Side-chain recognition of ribosomal protein uL23 by an antibody Fv

The target is large ribosomal subunit protein uL23: MNTAQATKIIIRPYITEKTFALIEKDARICFIVDTESNKNMIKEAIKTLYEEDAIDINTARTISGKKAFVKFETVEKARDLATKIGML

The starting binder is a pair of antibody variable domains: VH: QVQLVQSGAEVKKPGSSVKVSCKASGGSIRYHVTHWVRQAPGQGLEWMGGIFTLWDITDYNQRFKGRVTITADESTSTAYMELSSLRSEDTAVYYCARMHVPELEGDDGDYWGQGTLVTVSS VL: DIVMTQTPLSLSVTPGQPASISCRSSQSVVDNTGVNRLHWYLQKPGQSPQLLIYFASNRYSGVPDRFSGSGSGTDFTLKISRVEAEDVGVYYCMQADGITLTFGQGTKLEIK

In silico complex, binder last:
């Protein structure tokens, strides 16, 4: 998967007080993802864009789009990534 | 709606320190970066540093790194900037600011304090 | 260390005429999500700065549509289609990278 394909899958971070809490509690970042993406596509896109391994992914369809709750290896890795992807 | 309210103007002697406060009324500072930006008379905007309150992560402009300390107190919704070893060149208006984060659902928007004039004179 | 360079540093415009301000960065302002983290501010005389344009081209709430931003990567432009007296002030481009902010030198806009 190349960068162009990956940016079509991972659209943007989804930032709320609740999703910040997920970073702290479970090392998860919430993304808005392409509605036709599956967990394997999301995992590959995360690796392509951020060079990080998603160790677990939950998805949900919502009014604001398809959300992916992507777990990283540690809270510190999730925080570092969140800082780099403009969640601040 | 959030409003950033800064402490009042100060007159300081060279070699002393100043601590400017920035209170966020109408909202929390917990999930936000509070930035400090100064402007000397007739000059442009100069970023001094900022703090992301949730993680207590700070960053500083290298030109000030030895003299500026930025802190935040969530319980009072107040951020602080302390500048030490003051010189006449530090005479400026000091602003606190919060940037617009459009990725945040229900975004708070872009807010600036009213500015705090710090005058350093002997 | 990123450097933001504005041109011109000063411009004087007849009311009703267009104005154009350039901002060049020494490094790409595109972040890891593909977003140009480049913004435009106006500081009117005696006031705090106010946001005009975020992410290179999006107008902030309440900003008139005569203001537009364009560009990507390292080269950005702010345009005012018809300058009005209330547009007087100093315009800054600003780049954000995580917590770090970097301002351009400013462009003073005056009315002839």

Numbering runs sequentially along each chain, not by an antibody scheme. Heavy-chain CDR3 lies along a target loop, Tyr14 to Thr16. Heavy-chain Tyr31, Phe52, Leu54 and Trp55 gather around target Phe20 on the following helix, while the light chain meets target Tyr50, Ile85 and Leu88.

Each candidate is compared with the parent sequence, meaning the best design up to that point. All structures and outcomes are computed predictions, and none has been checked by experiment.

The first candidate combines heavy-chain Ile57Lys and Glu105Ile, and it ranks higher. The lysine reaches target Thr83, where the old isoleucine had no steady partner. Heavy-chain Ile105 gives up the glutamate's hydrogen bond to target Tyr14, but keeps the packing against Tyr14 and Thr16 and the main-chain hydrogen bond with Ile15. Neither replacement can be credited alone, and both enter the parent sequence.

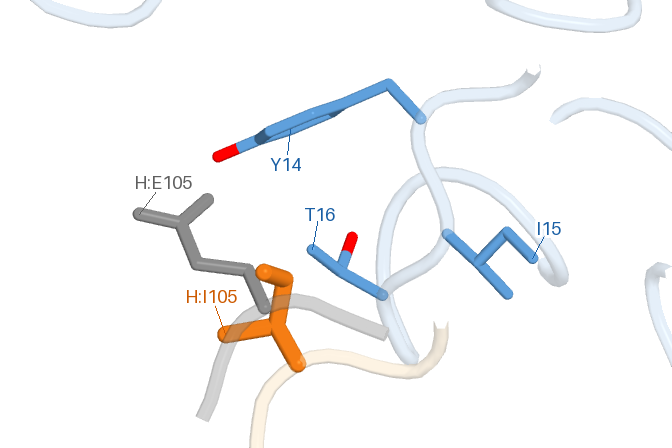
Heavy-chain Glu105Ile beside target Tyr14, Ile15 and Thr16, with the old side chain gray, the new one orange and the target residues blue. Throughout, dashed lines are the polar contacts of just the one model drawn; the text goes by what most predictions agree on, which may be fewer bonds.

With heavy-chain Tyr31Glu and Trp55Tyr, predicted binding is much weaker. In the parent, heavy-chain Tyr31 rests on target Glu17 and Phe20, while heavy-chain Trp55 spans target Phe20, Ile23, Glu24, Arg79 and Leu88. The candidate cannot be placed reliably, so its contacts are unknown. A carboxylate near target Glu17 may be repelled, and a smaller ring may cover too little surface, but the two effects cannot be separated.

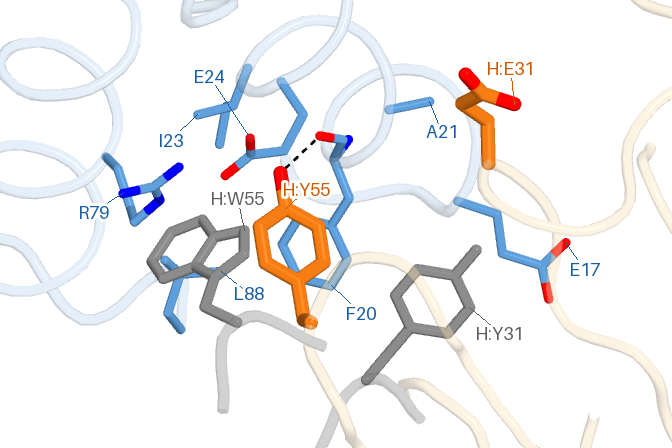
Heavy-chain Tyr31Glu and Trp55Tyr among target residues including Glu17, Phe20, Glu24 and Arg79.

Heavy-chain Phe52Tyr, made alone, ranks far lower. The parent's phenylalanine lies against target Phe20 and Leu88, and one added hydroxyl leaves no dependable model of the complex. A likely reason is that this nonpolar spot offers the hydroxyl neither room nor a hydrogen-bonding partner. The phenylalanine stays.

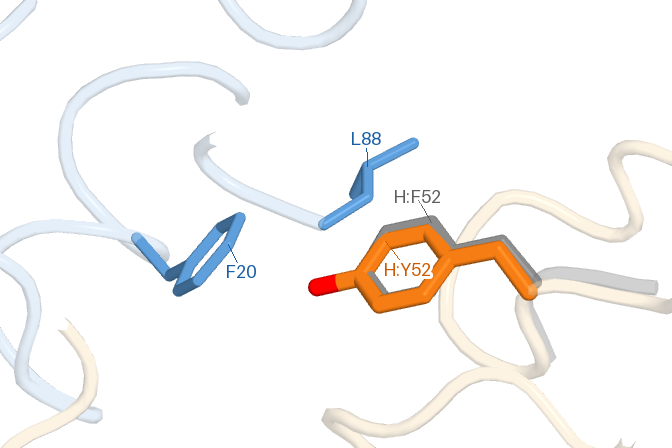
Heavy-chain Phe52Tyr with target Phe20 and Leu88.

Pairing heavy-chain Phe52Asp with light-chain Arg37Lys gives much lower predicted affinity. Again the binding geometry is uncertain. Aspartate would put a charge where a ring met target Phe20 and Leu88, whereas lysine conserves the charge of an arginine that only grazes target Ile85 and Gly86. The first change looks harsher chemically, although this candidate does not isolate it. Neither is kept.

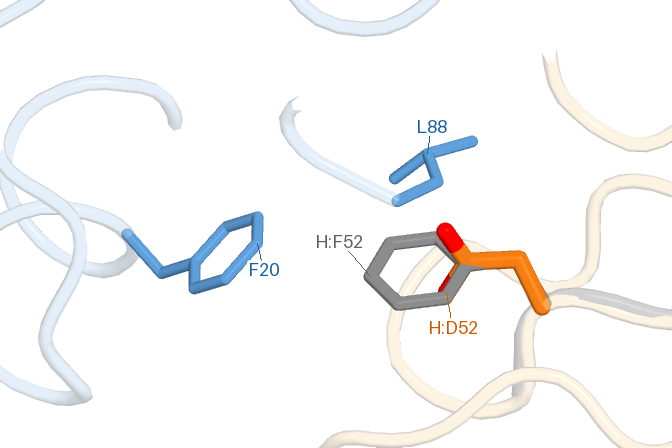
Heavy-chain Phe52Asp, superimposed on the parent's pose, with target Phe20 and Leu88.

Light-chain Arg37Ile ranks lower and is set aside. The arginine's glancing contact with target Ile85 and Gly86 disappears. Light-chain Thr33 gains target Tyr50, but the heavy chain loses contacts with target Ile23, Thr83 and Leu88. This suggests that a marginal residue can influence how the whole Fv sits.

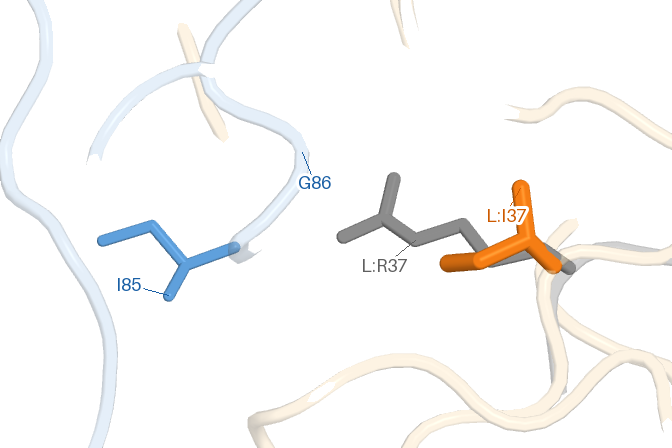
Light-chain Arg37Ile near target Ile85 and Gly86.

For heavy-chain Phe52Trp with light-chain Gly98Lys, predicted binding is far weaker. No trustworthy arrangement of the complex emerges. The indole may be too large for the space beside target Phe20 and Leu88, and lysine adds bulk and charge where glycine just brushed target Thr83. Either could be responsible, and the parent sequence stands.

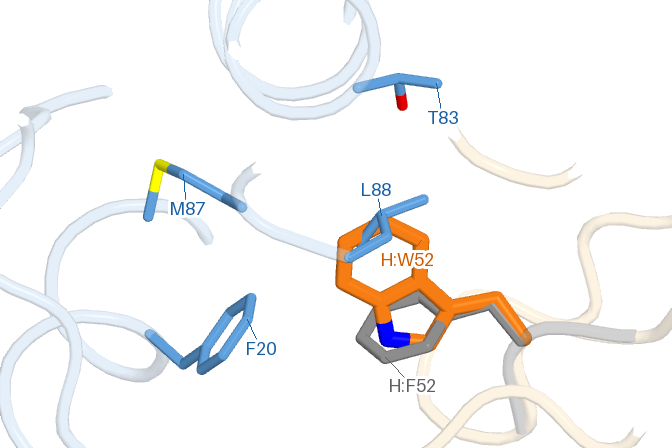
Heavy-chain Phe52Trp, superimposed on the parent's pose, with target Phe20, Thr83, Met87 and Leu88.

Heavy-chain Leu104Trp gives higher predicted affinity. In the parent the leucine contacts only target Ile15, whereas tryptophan covers Ile15, Thr16 and Phe20. Its broad ring probably helps by bridging the target's loop and helix. In addition, heavy-chain Ile105 now packs against target Ile15, and light-chain Arg37 forms a hydrogen bond to the backbone of target Ile85. The replacement is carried forward.

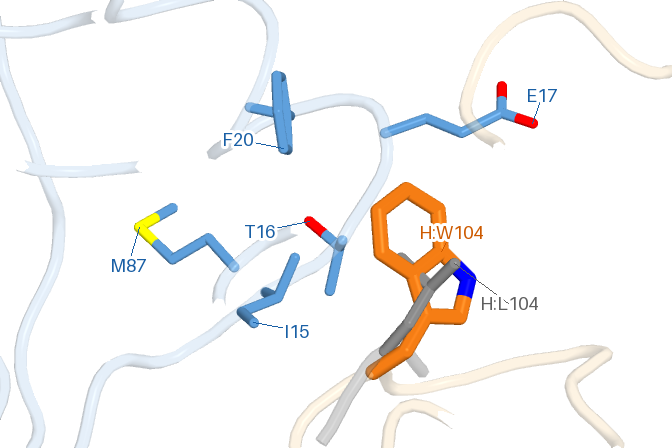
Heavy-chain Leu104Trp with target Ile15, Thr16, Glu17, Phe20 and Met87.

The candidate bearing light-chain Arg37Val ranks lower than this new parent. Valine's short hydrocarbon side chain cannot donate the hydrogen bond to target Ile85 and finds no lasting contact. Elsewhere, packing on target Ile15 and Tyr50 is reduced, and new contacts with Glu24 and Lys84 apparently do not compensate. The arginine is retained.

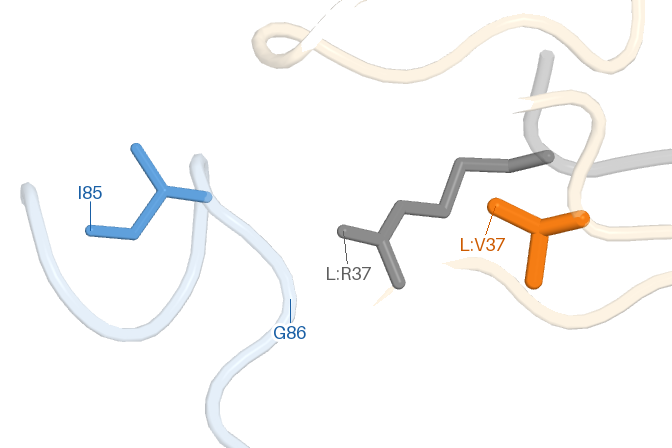
Light-chain Arg37Val near target Ile85 and Gly86.

Heavy-chain Lys57Ser leaves predicted binding essentially unchanged. By now the lysine only skims target Thr83, and serine makes no steady contact, so the position seems to contribute little in this setting. The parent sequence keeps its lysine.

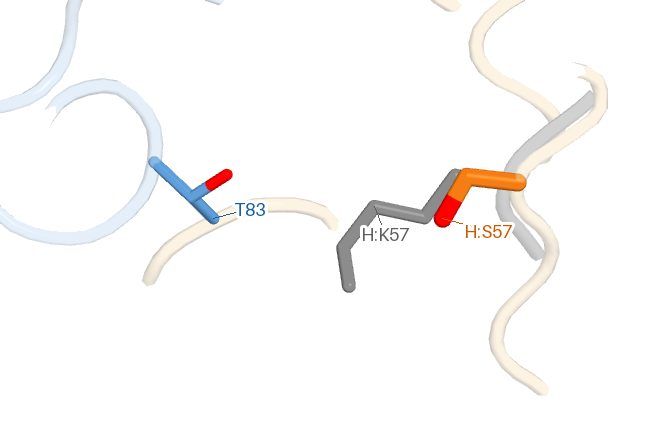
Heavy-chain Lys57Ser beside target Thr83.

Light-chain Arg37Leu and Ile99Trp together rank far lower. Leucine loses the hydrogen bond to target Ile85. Tryptophan, despite its size, makes only faint contact with target Thr83 and Leu88, where isoleucine sat against Leu88. Heavy-chain CDR3 also loses packing and a main-chain hydrogen bond at target Ile15, which suggests that a poor fit in the light chain spreads across the site. Both replacements are dropped.

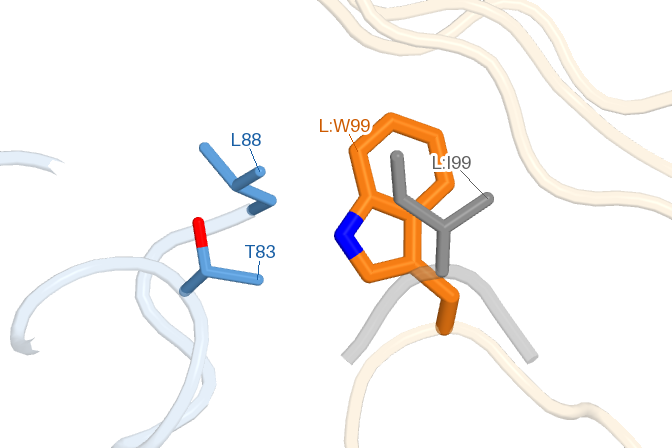
Light-chain Ile99Trp with target Thr83 and Leu88.

With heavy-chain Glu103Tyr, predicted binding is stronger. Tyrosine keeps the glutamate's contacts with target Pro13 and Ile15 and extends to Arg12. An aromatic ring plausibly suits proline and isoleucine better than a carboxylate does. The gain comes even though light-chain Arg37 loses its hydrogen bond to target Ile85, and the tyrosine joins the parent sequence.

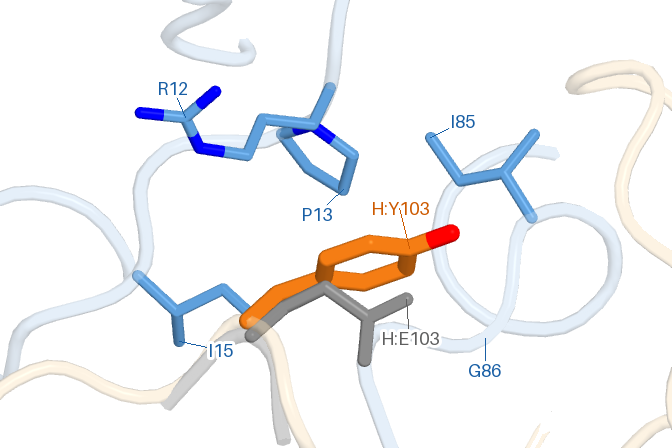
Heavy-chain Glu103Tyr with target Arg12, Pro13, Ile15, Ile85 and Gly86.

Heavy-chain Ile105Lys with light-chain Arg37Asn ranks about level with the parent and is not adopted. Lysine preserves the packing along target Tyr14 to Thr16 and the main-chain bond with Ile15, which requires no particular side chain. Asparagine gives up a slight touch on target Gly86. Since every candidate with an aliphatic residue at light-chain position 37 loses ground, polarity may matter more there than charge, although the paired replacement could mask a cost.

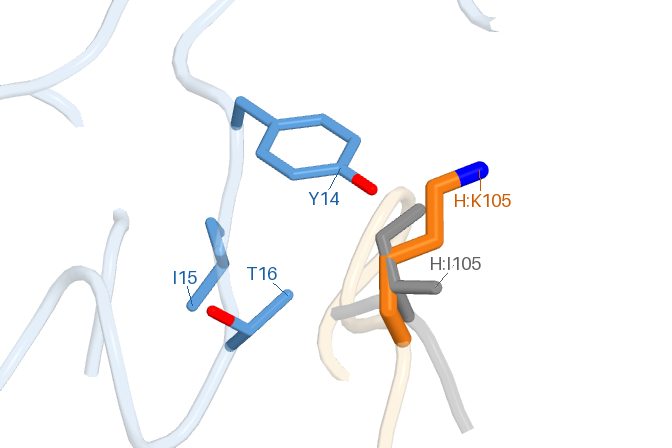
Heavy-chain Ile105Lys along target Tyr14, Ile15 and Thr16.

Predicted affinity is higher for heavy-chain Ile105Glu combined with light-chain Asn32Pro. The returning glutamate regains its hydrogen bond to target Tyr14. Proline keeps the asparagine's contact with target Tyr50, adds Lys84 and Ile85, and may stiffen its own loop. Heavy-chain Tyr103 also gains a main-chain bond with target Ile15, while heavy-chain Trp104 shifts from target Phe20 to Thr16. The benefit cannot be assigned to either replacement alone, and both are carried forward.

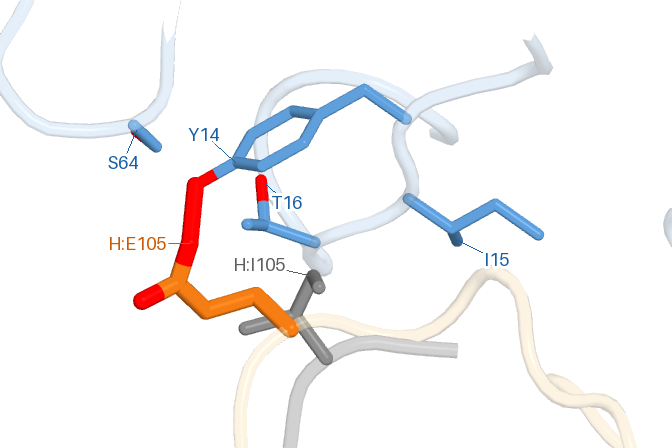
Heavy-chain Ile105Glu with target Tyr14, Ile15, Thr16 and Ser64.

Light-chain Asp31Asn makes no appreciable difference to the ranking. Both side chains lie at the fringe of target Lys84 and Ile85, and the amide also brushes Gly86. The negative charge therefore seems to matter little, despite the nearby lysine. The aspartate remains.

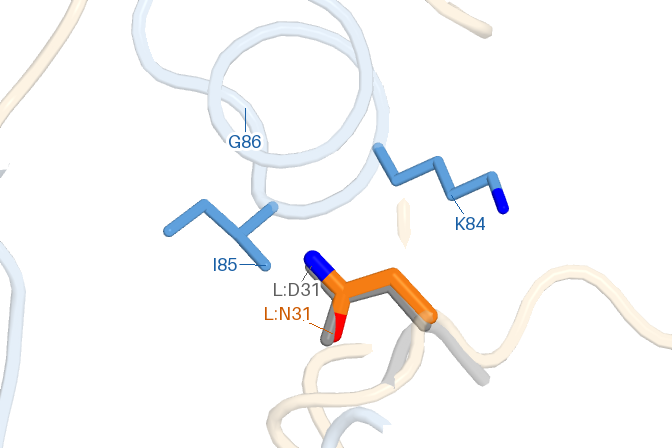
Light-chain Asp31Asn near target Lys84, Ile85 and Gly86.

Heavy-chain Trp55Tyr with Glu105Met gives much weaker predicted binding. Tyrosine still hydrogen-bonds to target Glu24 and lies against Arg79, but no longer reaches Phe20 or Leu88. Methionine packs along the target loop without the hydrogen bond to Tyr14, and heavy-chain Tyr103 loses its main-chain bond with target Ile15. Both candidates containing heavy-chain Trp55Tyr fall steeply, which points to a need for the larger ring, though neither tests it alone.

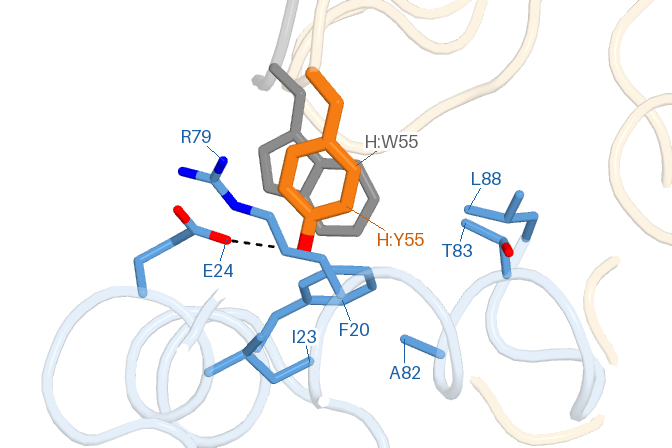
Heavy-chain Trp55Tyr among target residues including Phe20, Glu24, Arg79 and Leu88.

The best design overall carries heavy-chain Ile57Lys, Glu103Tyr and Leu104Trp and light-chain Asn32Pro, with heavy-chain position 105 back at glutamate. It ranks far higher than the start, and its interface is modelled with confidence.

Its sequence is: VH: QVQLVQSGAEVKKPGSSVKVSCKASGGSIRYHVTHWVRQAPGQGLEWMGGIFTLWDKTDYNQRFKGRVTITADESTSTAYMELSSLRSEDTAVYYCARMHVPYWEGDDGDYWGQGTLVTVSS VL: DIVMTQTPLSLSVTPGQPASISCRSSQSVVDPTGVNRLHWYLQKPGQSPQLLIYFASNRYSGVPDRFSGSGSGTDFTLKISRVEAEDVGVYYCMQADGITLTFGQGTKLEIK

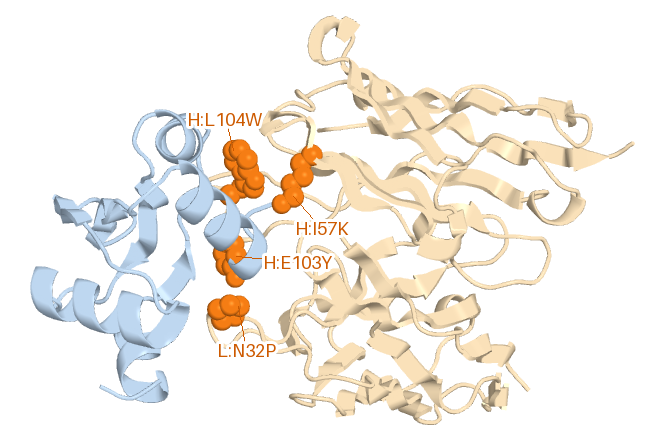
The whole final complex, with the target pale blue, the binder pale orange and the side chains that differ from the start as orange spheres.

The predictions favor a binder that covers target Phe20 and Leu88 with closely fitted rings. Heavy-chain position 52 calls for phenylalanine, with even tyrosine strongly disfavored. Heavy-chain Trp55, which also hydrogen-bonds to target Glu24, and heavy-chain Tyr31 appear worth keeping, on the evidence of paired replacements.

Along target Arg12 to Glu17, they favor large aromatics, tyrosine at heavy-chain position 103 and tryptophan at 104, together with main-chain hydrogen bonds to target Ile15. Heavy-chain position 105 keeps its backbone bond with several side chains, and glutamate adds a bond to target Tyr14.

In the light chain, the preferred combination has proline at 32 against target Tyr50, Lys84 and Ile85, a polar residue such as arginine at 37, and isoleucine at 99. Heavy-chain position 57 and light-chain position 31 tolerate the polar alternatives tried. The changes to avoid are those that resize or add charge to the aromatic cluster, aliphatic residues at light-chain position 37 and, less certainly, added bulk at light-chain positions 98 and 99.